User: The target is a copper-binding protein from Sphingomonadaceae, possibly one domain of it: MKLTHSMRAASILLLVPIATGAFAQAGKPSAAAMKTGNGMGAITAVDAKGGTVTIKHGPIPSIGWPAMTMTFKAAPPSLLKGLRSGQRVAFTARAKGMAAEVTAISPH
The starting design is a nanobody: EVQLVESGGGLVQPGRSLTLSCAASGFTFSIIESGWYRQAPGKQRELVAAINRREASYADSVKGRFTISRDNAKNSIYLQMNSLRPEDTALYYCARQILRPGGSEAVWGQGTQVTVSS

Predicted complex (target, then binder):
Amino acid sequence: MKLTHSMRAASILLLVPIATGAFAQAGKPSAAAMKTGNGMGAITAVDAKGGTVTIKHGPIPSIGWPAMTMTFKAAPPSLLKGLRSGQRVAFTARAKGMAAEVTAISPH
Amino acid sequence: EVQLVESGGGLVQPGRSLTLSCAASGFTFSIIESGWYRQAPGKQRELVAAINRREASYADSVKGRFTISRDNAKNSIYLQMNSLRPEDTALYYCARQILRPGGSEAVWGQGTQVTVSS
């Protein structure tokens, strides 16, 4: 598929419209647009080896998240230096579904 | 290639319970965060529950009624839905975060329908 290749490509045009690619999208979201937002919360865990931080945060409406505890990959991992469980932080996140990263994080 | 398969949806009366299951297969990477989203007709998809290694979190609308859990041996997560209400009617999707070289990735199931109707 596909075709990408394919599309117009078909010097055969006057024919059946190529609707083949459209039907597959019914069940799965595409690799969705990255959503970004700012959040505030308390760190509940830091995994320096894995490069992740878990934060119990307030709502982040621009990403579509209510107040929850979520695990973020740090991008870059050096953002986690000096952070510890129990700290209150402000952070910038980007997310696609459950795949989430912090791109800025600091004590608040 | 990771695939997520949801099951357990159905038609139930208000006040009853359902358990949703989501099994992951085909993975070779670490799964970090998992959750359940739902989408009612005409509404945006919303995250209702999430779980990491040991902590679960819930949207306010389902707290006290829904419980997410995880069975690592079966690569599965579950959503126990108690005290179901008509407003819980939606297509429920399993979603998971996978760490791959080069970053994290989102994976979605195709959804299982829950209909709560008197």
């Amino acid at each position: 598929m596909k075709l990408t290749h394919s599309m117009r490509a078909a010097s055969i045009l006057l024919l059946v419209p190529i609707a083949t690619g459209a039907f597959a999208q019914a069940g799965k979201p595409s690799a969705a647009a990255m959503k970004t937002g700012n959040g505030m919360g308390a760190i509940t865990a830091v995994d320096a080896k894995g490069g992740t931080v878990t934060i119990k945060h307030g709502p982040i409406p621009s990403i579509g998240w209510p107040a929850m505890t979520m695990t973020f990959k740090a991008a870059p991992p050096s953002l986690l230096k000096g952070l510890r469980s129990g700290q209150r932080v402000a952070f910038t996140a980007r997310a696609k579904g459950m795949a989430a990263e912090v791109t800025a994080i600091s004590p608040h | 290639e990771v695939q997520l398969v949801e099951s357990g949806g159905g038609l139930v009366q208000p006040g009853r319970s359902l358990t949703l299951s989501c099994a992951a297969s085909g993975f070779t990477f670490s799964i970090i965060e998992s959750g359940w989203y739902r989408q009612a007709p005409g509404k945006q998809r919303e995250l209702v529950a999430a779980i990491n290694r040991r902590e679960a979190s819930y949207a306010d609308s389902v707290k006290g009624r829904f419980t997410i859990s995880r069975d690592n041996a079966k690569n599965s997560i579950y959503l126990q839905m108690n005290s179901l209400r008509p407003e819980d009617t939606a297509l429920y999707y399993c979603a998971r975060q996978i760490l791959r070289p080069g970053g994290s990735e989102a994976v979605w199931g195709q959804g299982t329908q829950v209909t709560v109707s008197s």
How does it sit on the target?

Reply: With each chain numbered sequentially, the binder's CDR1 residues I32 and E33 lie against target T71, and E33 also reaches target M70 and M98. Framework residues Y37, L47 and W108 cover the target's W65, M68, G97 and M98. S57 in CDR2 meets target M68, and Q97 in CDR3 rests on target M98 and A99. All structures and binding effects here are computed predictions, not laboratory measurements. Each round is compared with the best design so far, called the reference.

User: What does S34T do?

Reply: Predicted affinity increases, and this becomes the reference. Both serine and threonine at this CDR1 position only graze target M98, so the local contact does not explain the gain. The binder shifts, bringing Y93 to target P29, R100 to target K73 and S104 to target A99, while E33 leaves target M98.

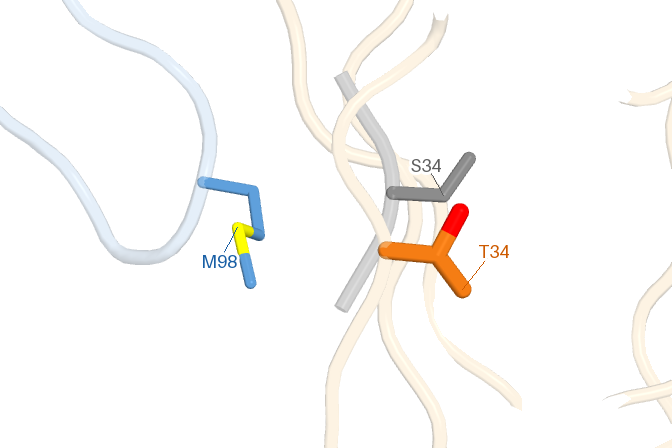
S34T beside target M98, with the old side chain gray, the new one orange and target residues blue. In every panel, a dashed line is a polar contact in that particular model; the text goes by what most predictions agree on, which may be fewer bonds.

User: And E33Q next door?

Reply: Predicted affinity increases, so Q33 is carried forward. Glutamate hydrogen-bonds to target T71, whereas glutamine bonds to the backbones of both target T71 and M98. Its amide can donate as well as accept hydrogen bonds, which may suit this exposed backbone. The pose also adjusts, adding a bond from binder Y37 to target W65.

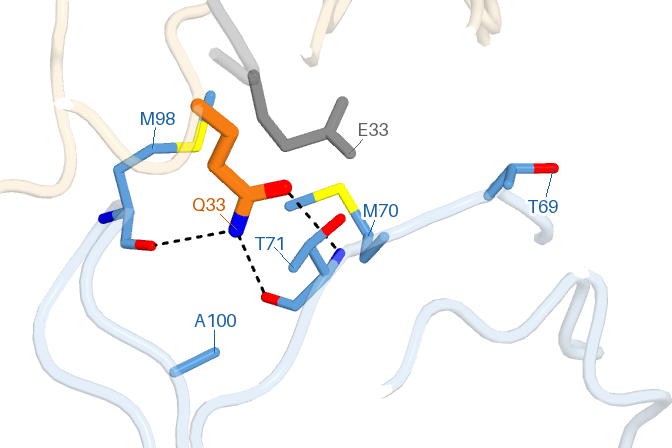
E33Q with target M70, T71 and M98.

User: How does Q97R fare in CDR3?

Reply: It decreases predicted affinity. Arginine still lies against target M98 and A99, but trades glutamine's hydrogen bond to the target A100 backbone for one to the T71 backbone. Binder I32 and L99 lose their packing on target T71 and K73, perhaps displaced by the longer side chain.

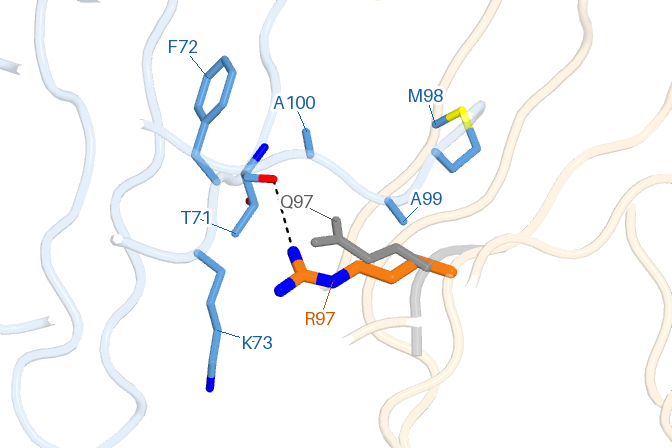
Q97R among target T71, M98, A99 and A100.

User: What about S57N in CDR2?

Reply: Predicted affinity decreases sharply. Serine fits against target M68 and T69 and hydrogen-bonds to the T69 backbone. Asparagine bonds to the target A67 backbone instead, the binder moves, and Q33 loses both of its bonds to the target backbone. A small side chain here may help keep the interface aligned.

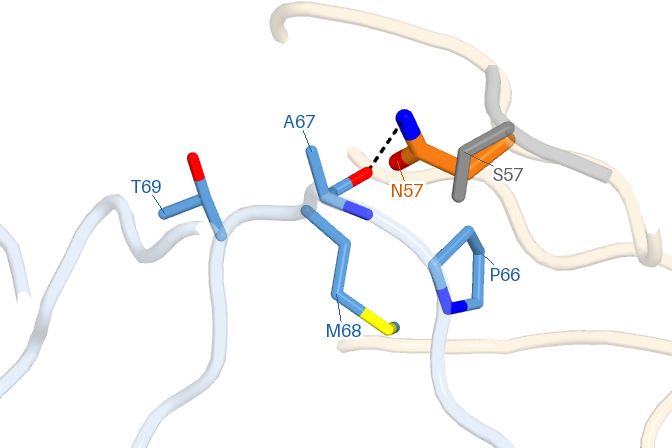
S57N near target A67, M68 and T69, with the old binder overlaid on the new pose.

User: What happens with A59W?

Reply: The replacement decreases predicted affinity. Alanine at this CDR2 position touches target P66, and tryptophan spreads over G64 and W65 as well. That extra coverage comes with losses, including the bond from binder S57 to target T69 and the contact of binder L47 with target M70.

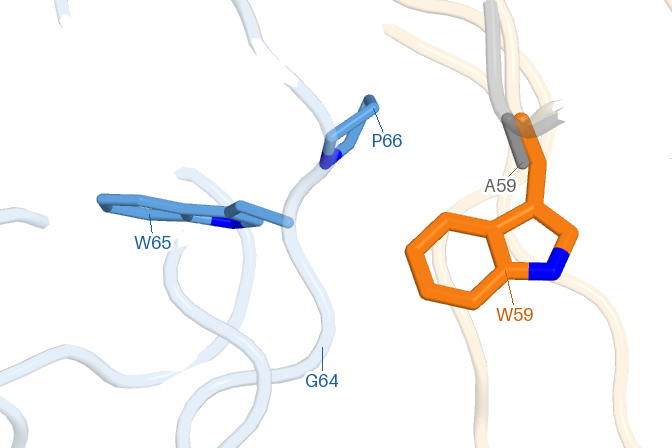
A59W with target G64, W65 and P66, the old binder overlaid on the new pose.

User: And E105M?

Reply: Predicted affinity is essentially unchanged, and the reference keeps E105. Whether charged or hydrophobic, this CDR3 side chain only brushes target A99, so its chemistry probably has little to act on.

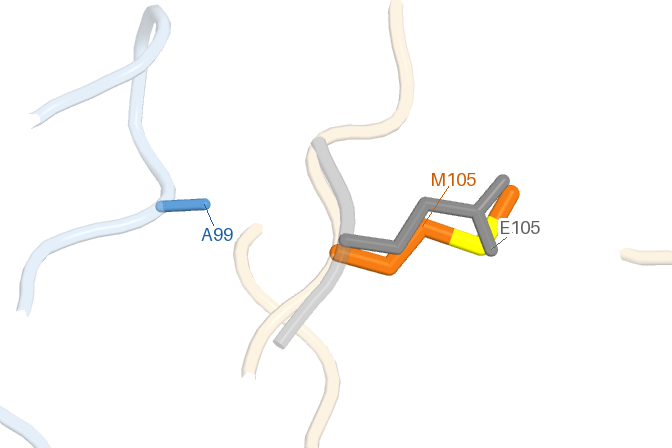
E105M beside target A99.

User: What does A95G do?

Reply: It brings a decrease in predicted affinity. The methyl group of this CDR3 alanine rests on target M98, which glycine scarcely reaches. Lost hydrophobic packing or a more flexible backbone could be the cause, despite a new bond from binder Y37 to the target M98 backbone.

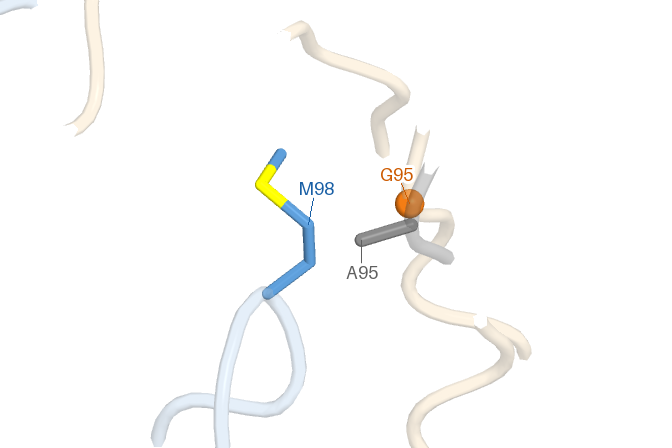
A95G beside target M98.

User: How about A106Y, also in CDR3?

Reply: Predicted affinity decreases greatly. Alanine sits at the edge of contact with target K96, M98 and A99. With tyrosine, the binder cannot be placed reliably, so crowding by the ring is only a guess.

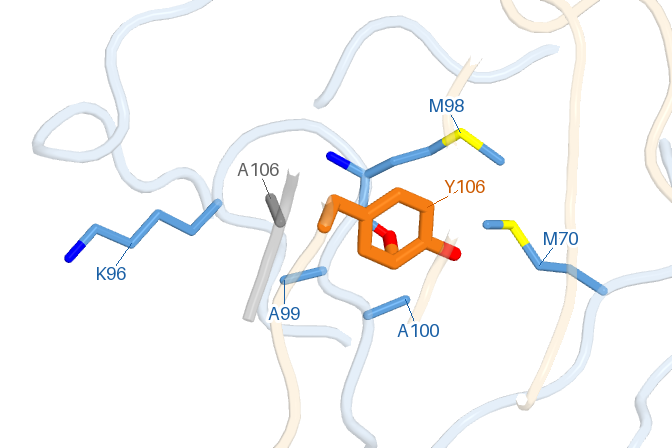
A106Y with target K96, M98 and A99.

User: What if Q97R and S104I are combined?

Reply: The pair causes a large decrease in predicted affinity. In the reference, Q97 bonds to the target A100 backbone and S104 skims target K73, A99 and E101. The variant has no dependable pose to compare. Q97R is already unfavorable alone, but isoleucine's own effect is not isolated.

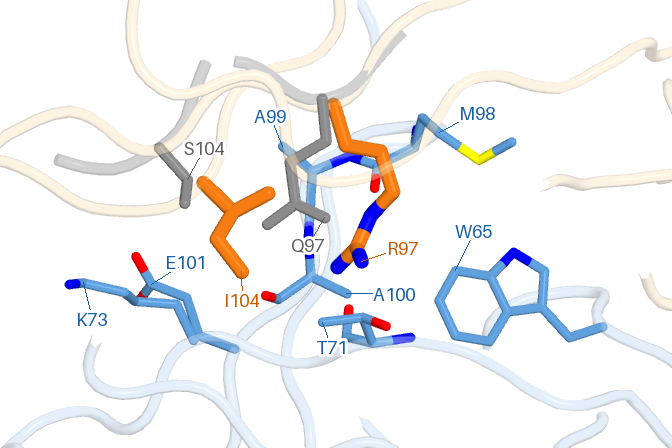
Q97R and S104I near target K73, M98 and A99, with the variant overlaid on the earlier pose.

User: And R54Y together with S104W?

Reply: Predicted affinity increases, and both replacements join the reference. In CDR2, tyrosine keeps arginine's contact with target A45 and adds T54. In CDR3, tryptophan lies against target T52, F72, K73 and A99, where serine made only glancing contact. The broad ring plausibly buries more surface, although this round cannot divide the credit.

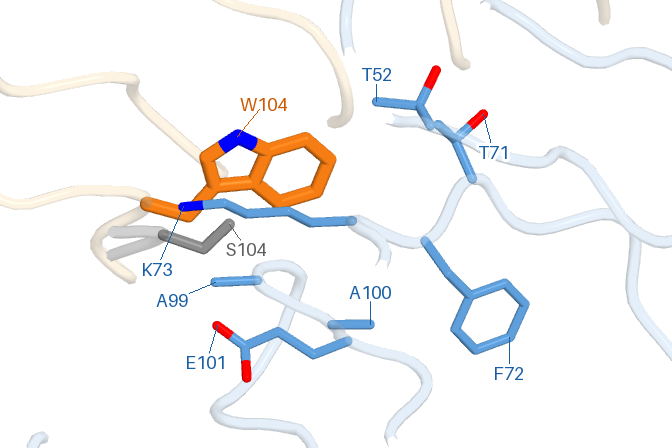
S104W with target T52, F72, K73 and A99.

User: What about I32L with A106Y?

Reply: Predicted affinity decreases steeply. Leucine, like isoleucine, makes only faint contact around target T71. Tyrosine extends alanine's contact with target K96 to G97, but the pose shifts, separating binder L47 from target M98 and binder W104 from target F72. Its earlier result makes A106Y the likelier cause, without clearing I32L.

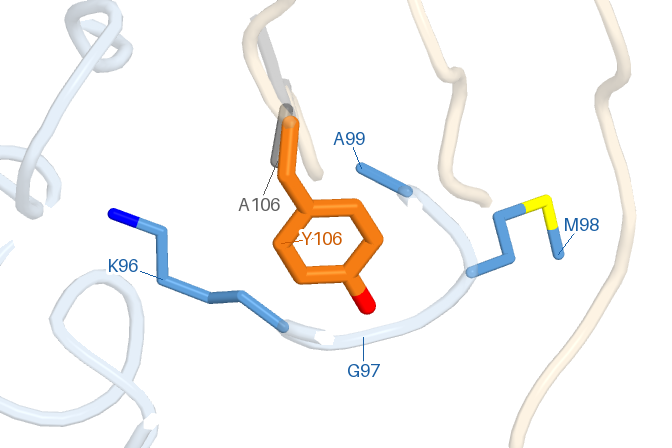
A106Y near target K96 and G97, with the old binder overlaid on the new pose.

User: How does Q33M do?

Reply: There is a large decrease in predicted affinity, and no reliable pose emerges. Glutamine nestles among target M70, T71 and M98, bonding to the backbones of the latter two. Methionine is similar in size but lacks the amide for those bonds.

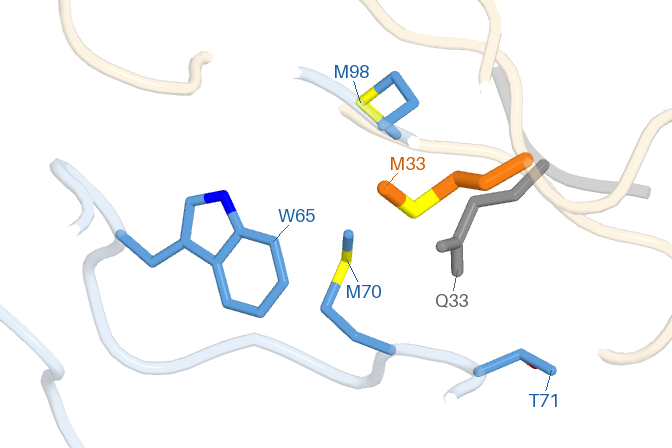
Q33M with target M70, T71 and M98, the variant overlaid on the earlier pose.

User: And Q33V?

Reply: This too decreases predicted affinity sharply and leaves the binder's placement uncertain. Valine is short, branched and nonpolar. Taken with glutamate and methionine, it suggests that this site favors a neutral side chain able to hydrogen-bond across to both target T71 and M98.

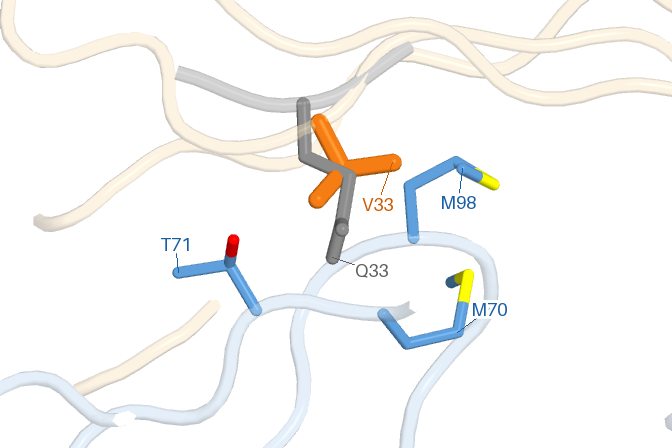
Q33V with target M70, T71 and M98, the variant overlaid on the earlier pose.

User: What does E55G do in CDR2?

Reply: Predicted affinity holds about steady, and E55 stays. Glutamate touches and hydrogen-bonds to target T69, while glycine makes no lasting contact. That bond may be worth little, or a new one from binder Q44 to the target P61 backbone may offset its loss.

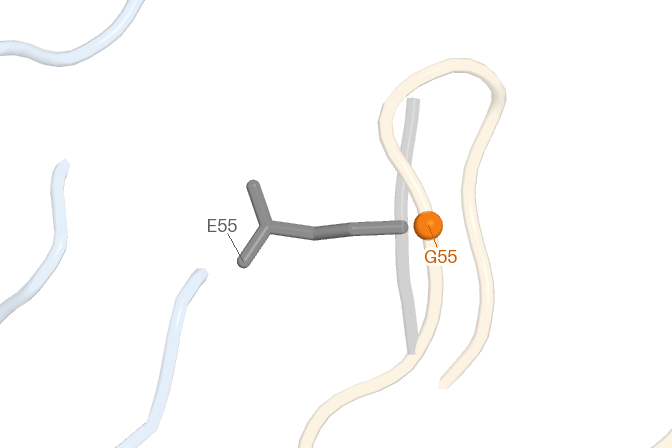
E55G with the old binder overlaid on the new pose and no target residue near enough to draw.

User: What about S57K?

Reply: Predicted affinity decreases markedly, and the variant has no trustworthy pose. Long, charged lysine probably cannot reproduce serine's close fit against target M68 and the T69 backbone.

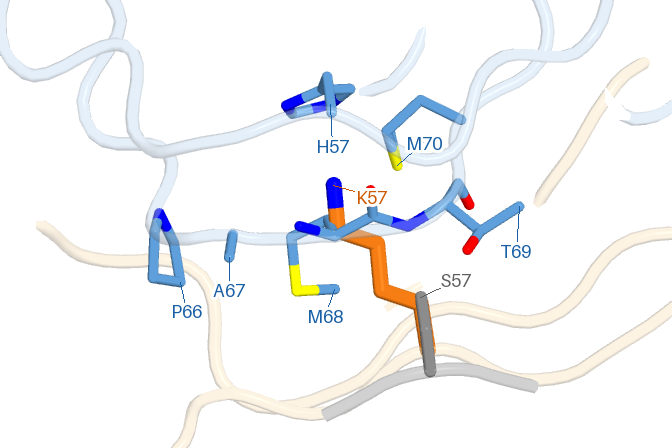
S57K near target A67, M68 and T69, with the variant overlaid on the earlier pose.

User: And S57D?

Reply: Predicted affinity decreases, though less than with lysine. Aspartate keeps serine's contacts and adds a hydrogen bond to the target T69 side chain, yet binder Q33 loses target M70 and binder L47 loses target M98. The extra bond may not repay the cost of accommodating a larger, charged group.

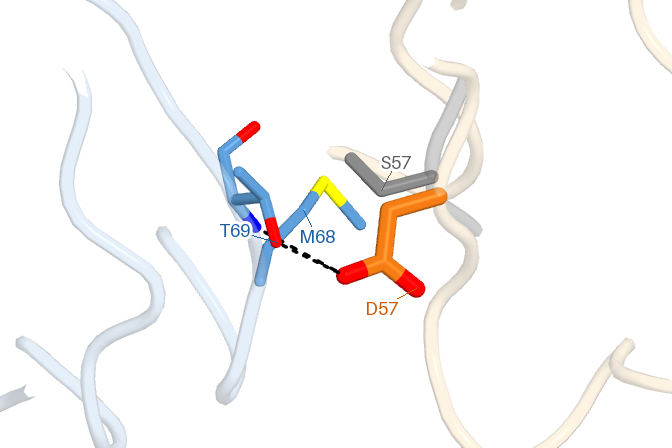
S57D beside target M68 and T69.

User: How does S57Y fare with W104V?

Reply: Together they decrease predicted affinity greatly. Tyrosine retains the bond to the target T69 backbone but no longer packs against that residue. Valine touches target T52 and T71, giving up tryptophan's contacts with F72, K73 and A99. The binder shifts and Q33 loses its hold on target T71. Either replacement could be responsible.

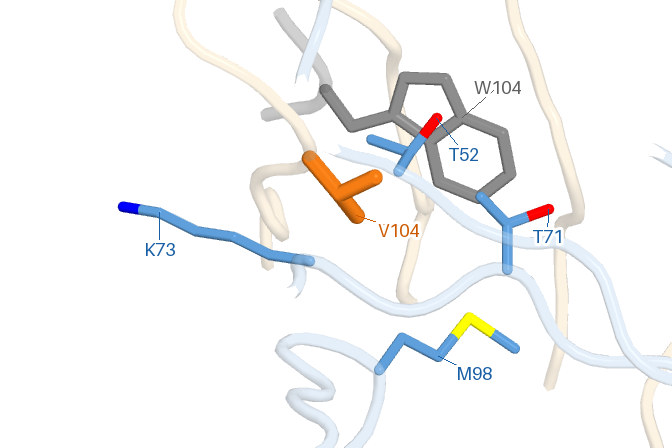
W104V near target T52, T71 and K73, with the old binder overlaid on the new pose.

User: What does Y54A do?

Reply: It leaves predicted affinity about the same, so the reference keeps Y54. Alanine gives up the contacts with target A45 and T54, and the salt bridge from binder R53 to target D47 also goes. The ring thus seems dispensable, which points toward S104W for the earlier paired gain, although removing arginine may also have helped.

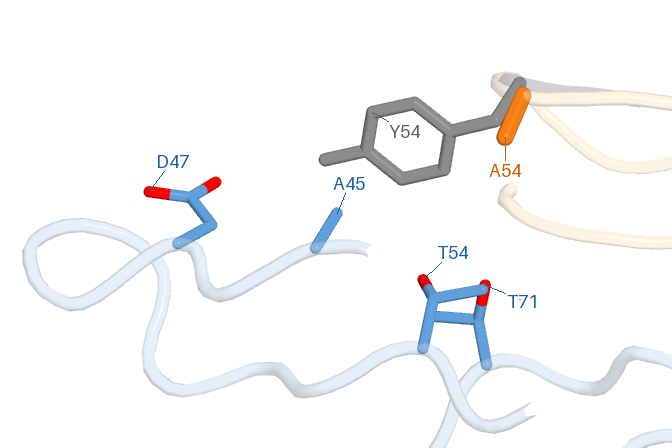
Y54A with target A45, D47 and T54.

User: Which design is best overall?

Reply: The one carrying E33Q, S34T, R54Y and S104W, whose predicted affinity is far above that of the start: EVQLVESGGGLVQPGRSLTLSCAASGFTFSIIQTGWYRQAPGKQRELVAAINRYEASYADSVKGRFTISRDNAKNSIYLQMNSLRPEDTALYYCARQILRPGGWEAVWGQGTQVTVSS

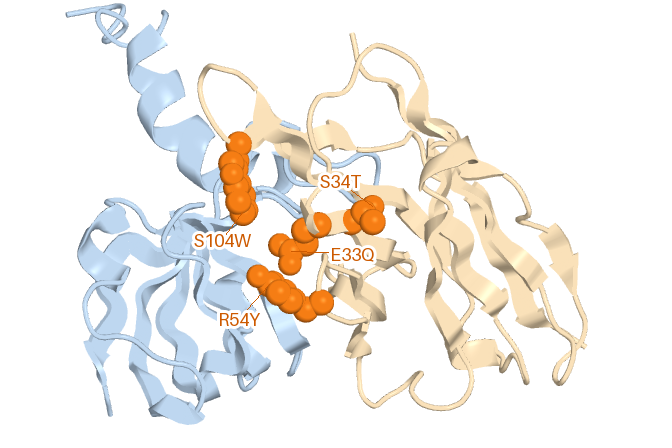
The final complex, with the target pale blue, the binder pale orange and side chains that differ from the start as orange spheres.

User: What does this target want from a binder?

Reply: The predictions favor a binder that spans the target's M68 to K73 strand and its G97 and M98 loop. Binder position 33 does best with glutamine, whose neutral amide can link the two backbones. Position 57 does best with small, polar serine against target T69, and position 104 appears to suit a large aromatic beside target F72 and K73. Alanine at 95 and glutamine at 97 are favored against target M98, and threonine at 34 helps, apparently indirectly. Framework Y37, L47 and W108 supply further packing, though no round tests them.

Binder positions 54, 55 and 105 tolerate the single replacements tried. The predictions disfavor nonpolar residues at 33, larger or charged ones at 57, glycine at 95, arginine at 97, and bulky aromatics at 59 or 106. Added local contact tends not to raise predicted affinity when it costs Q33 or S57 their hydrogen bonds to the target backbone.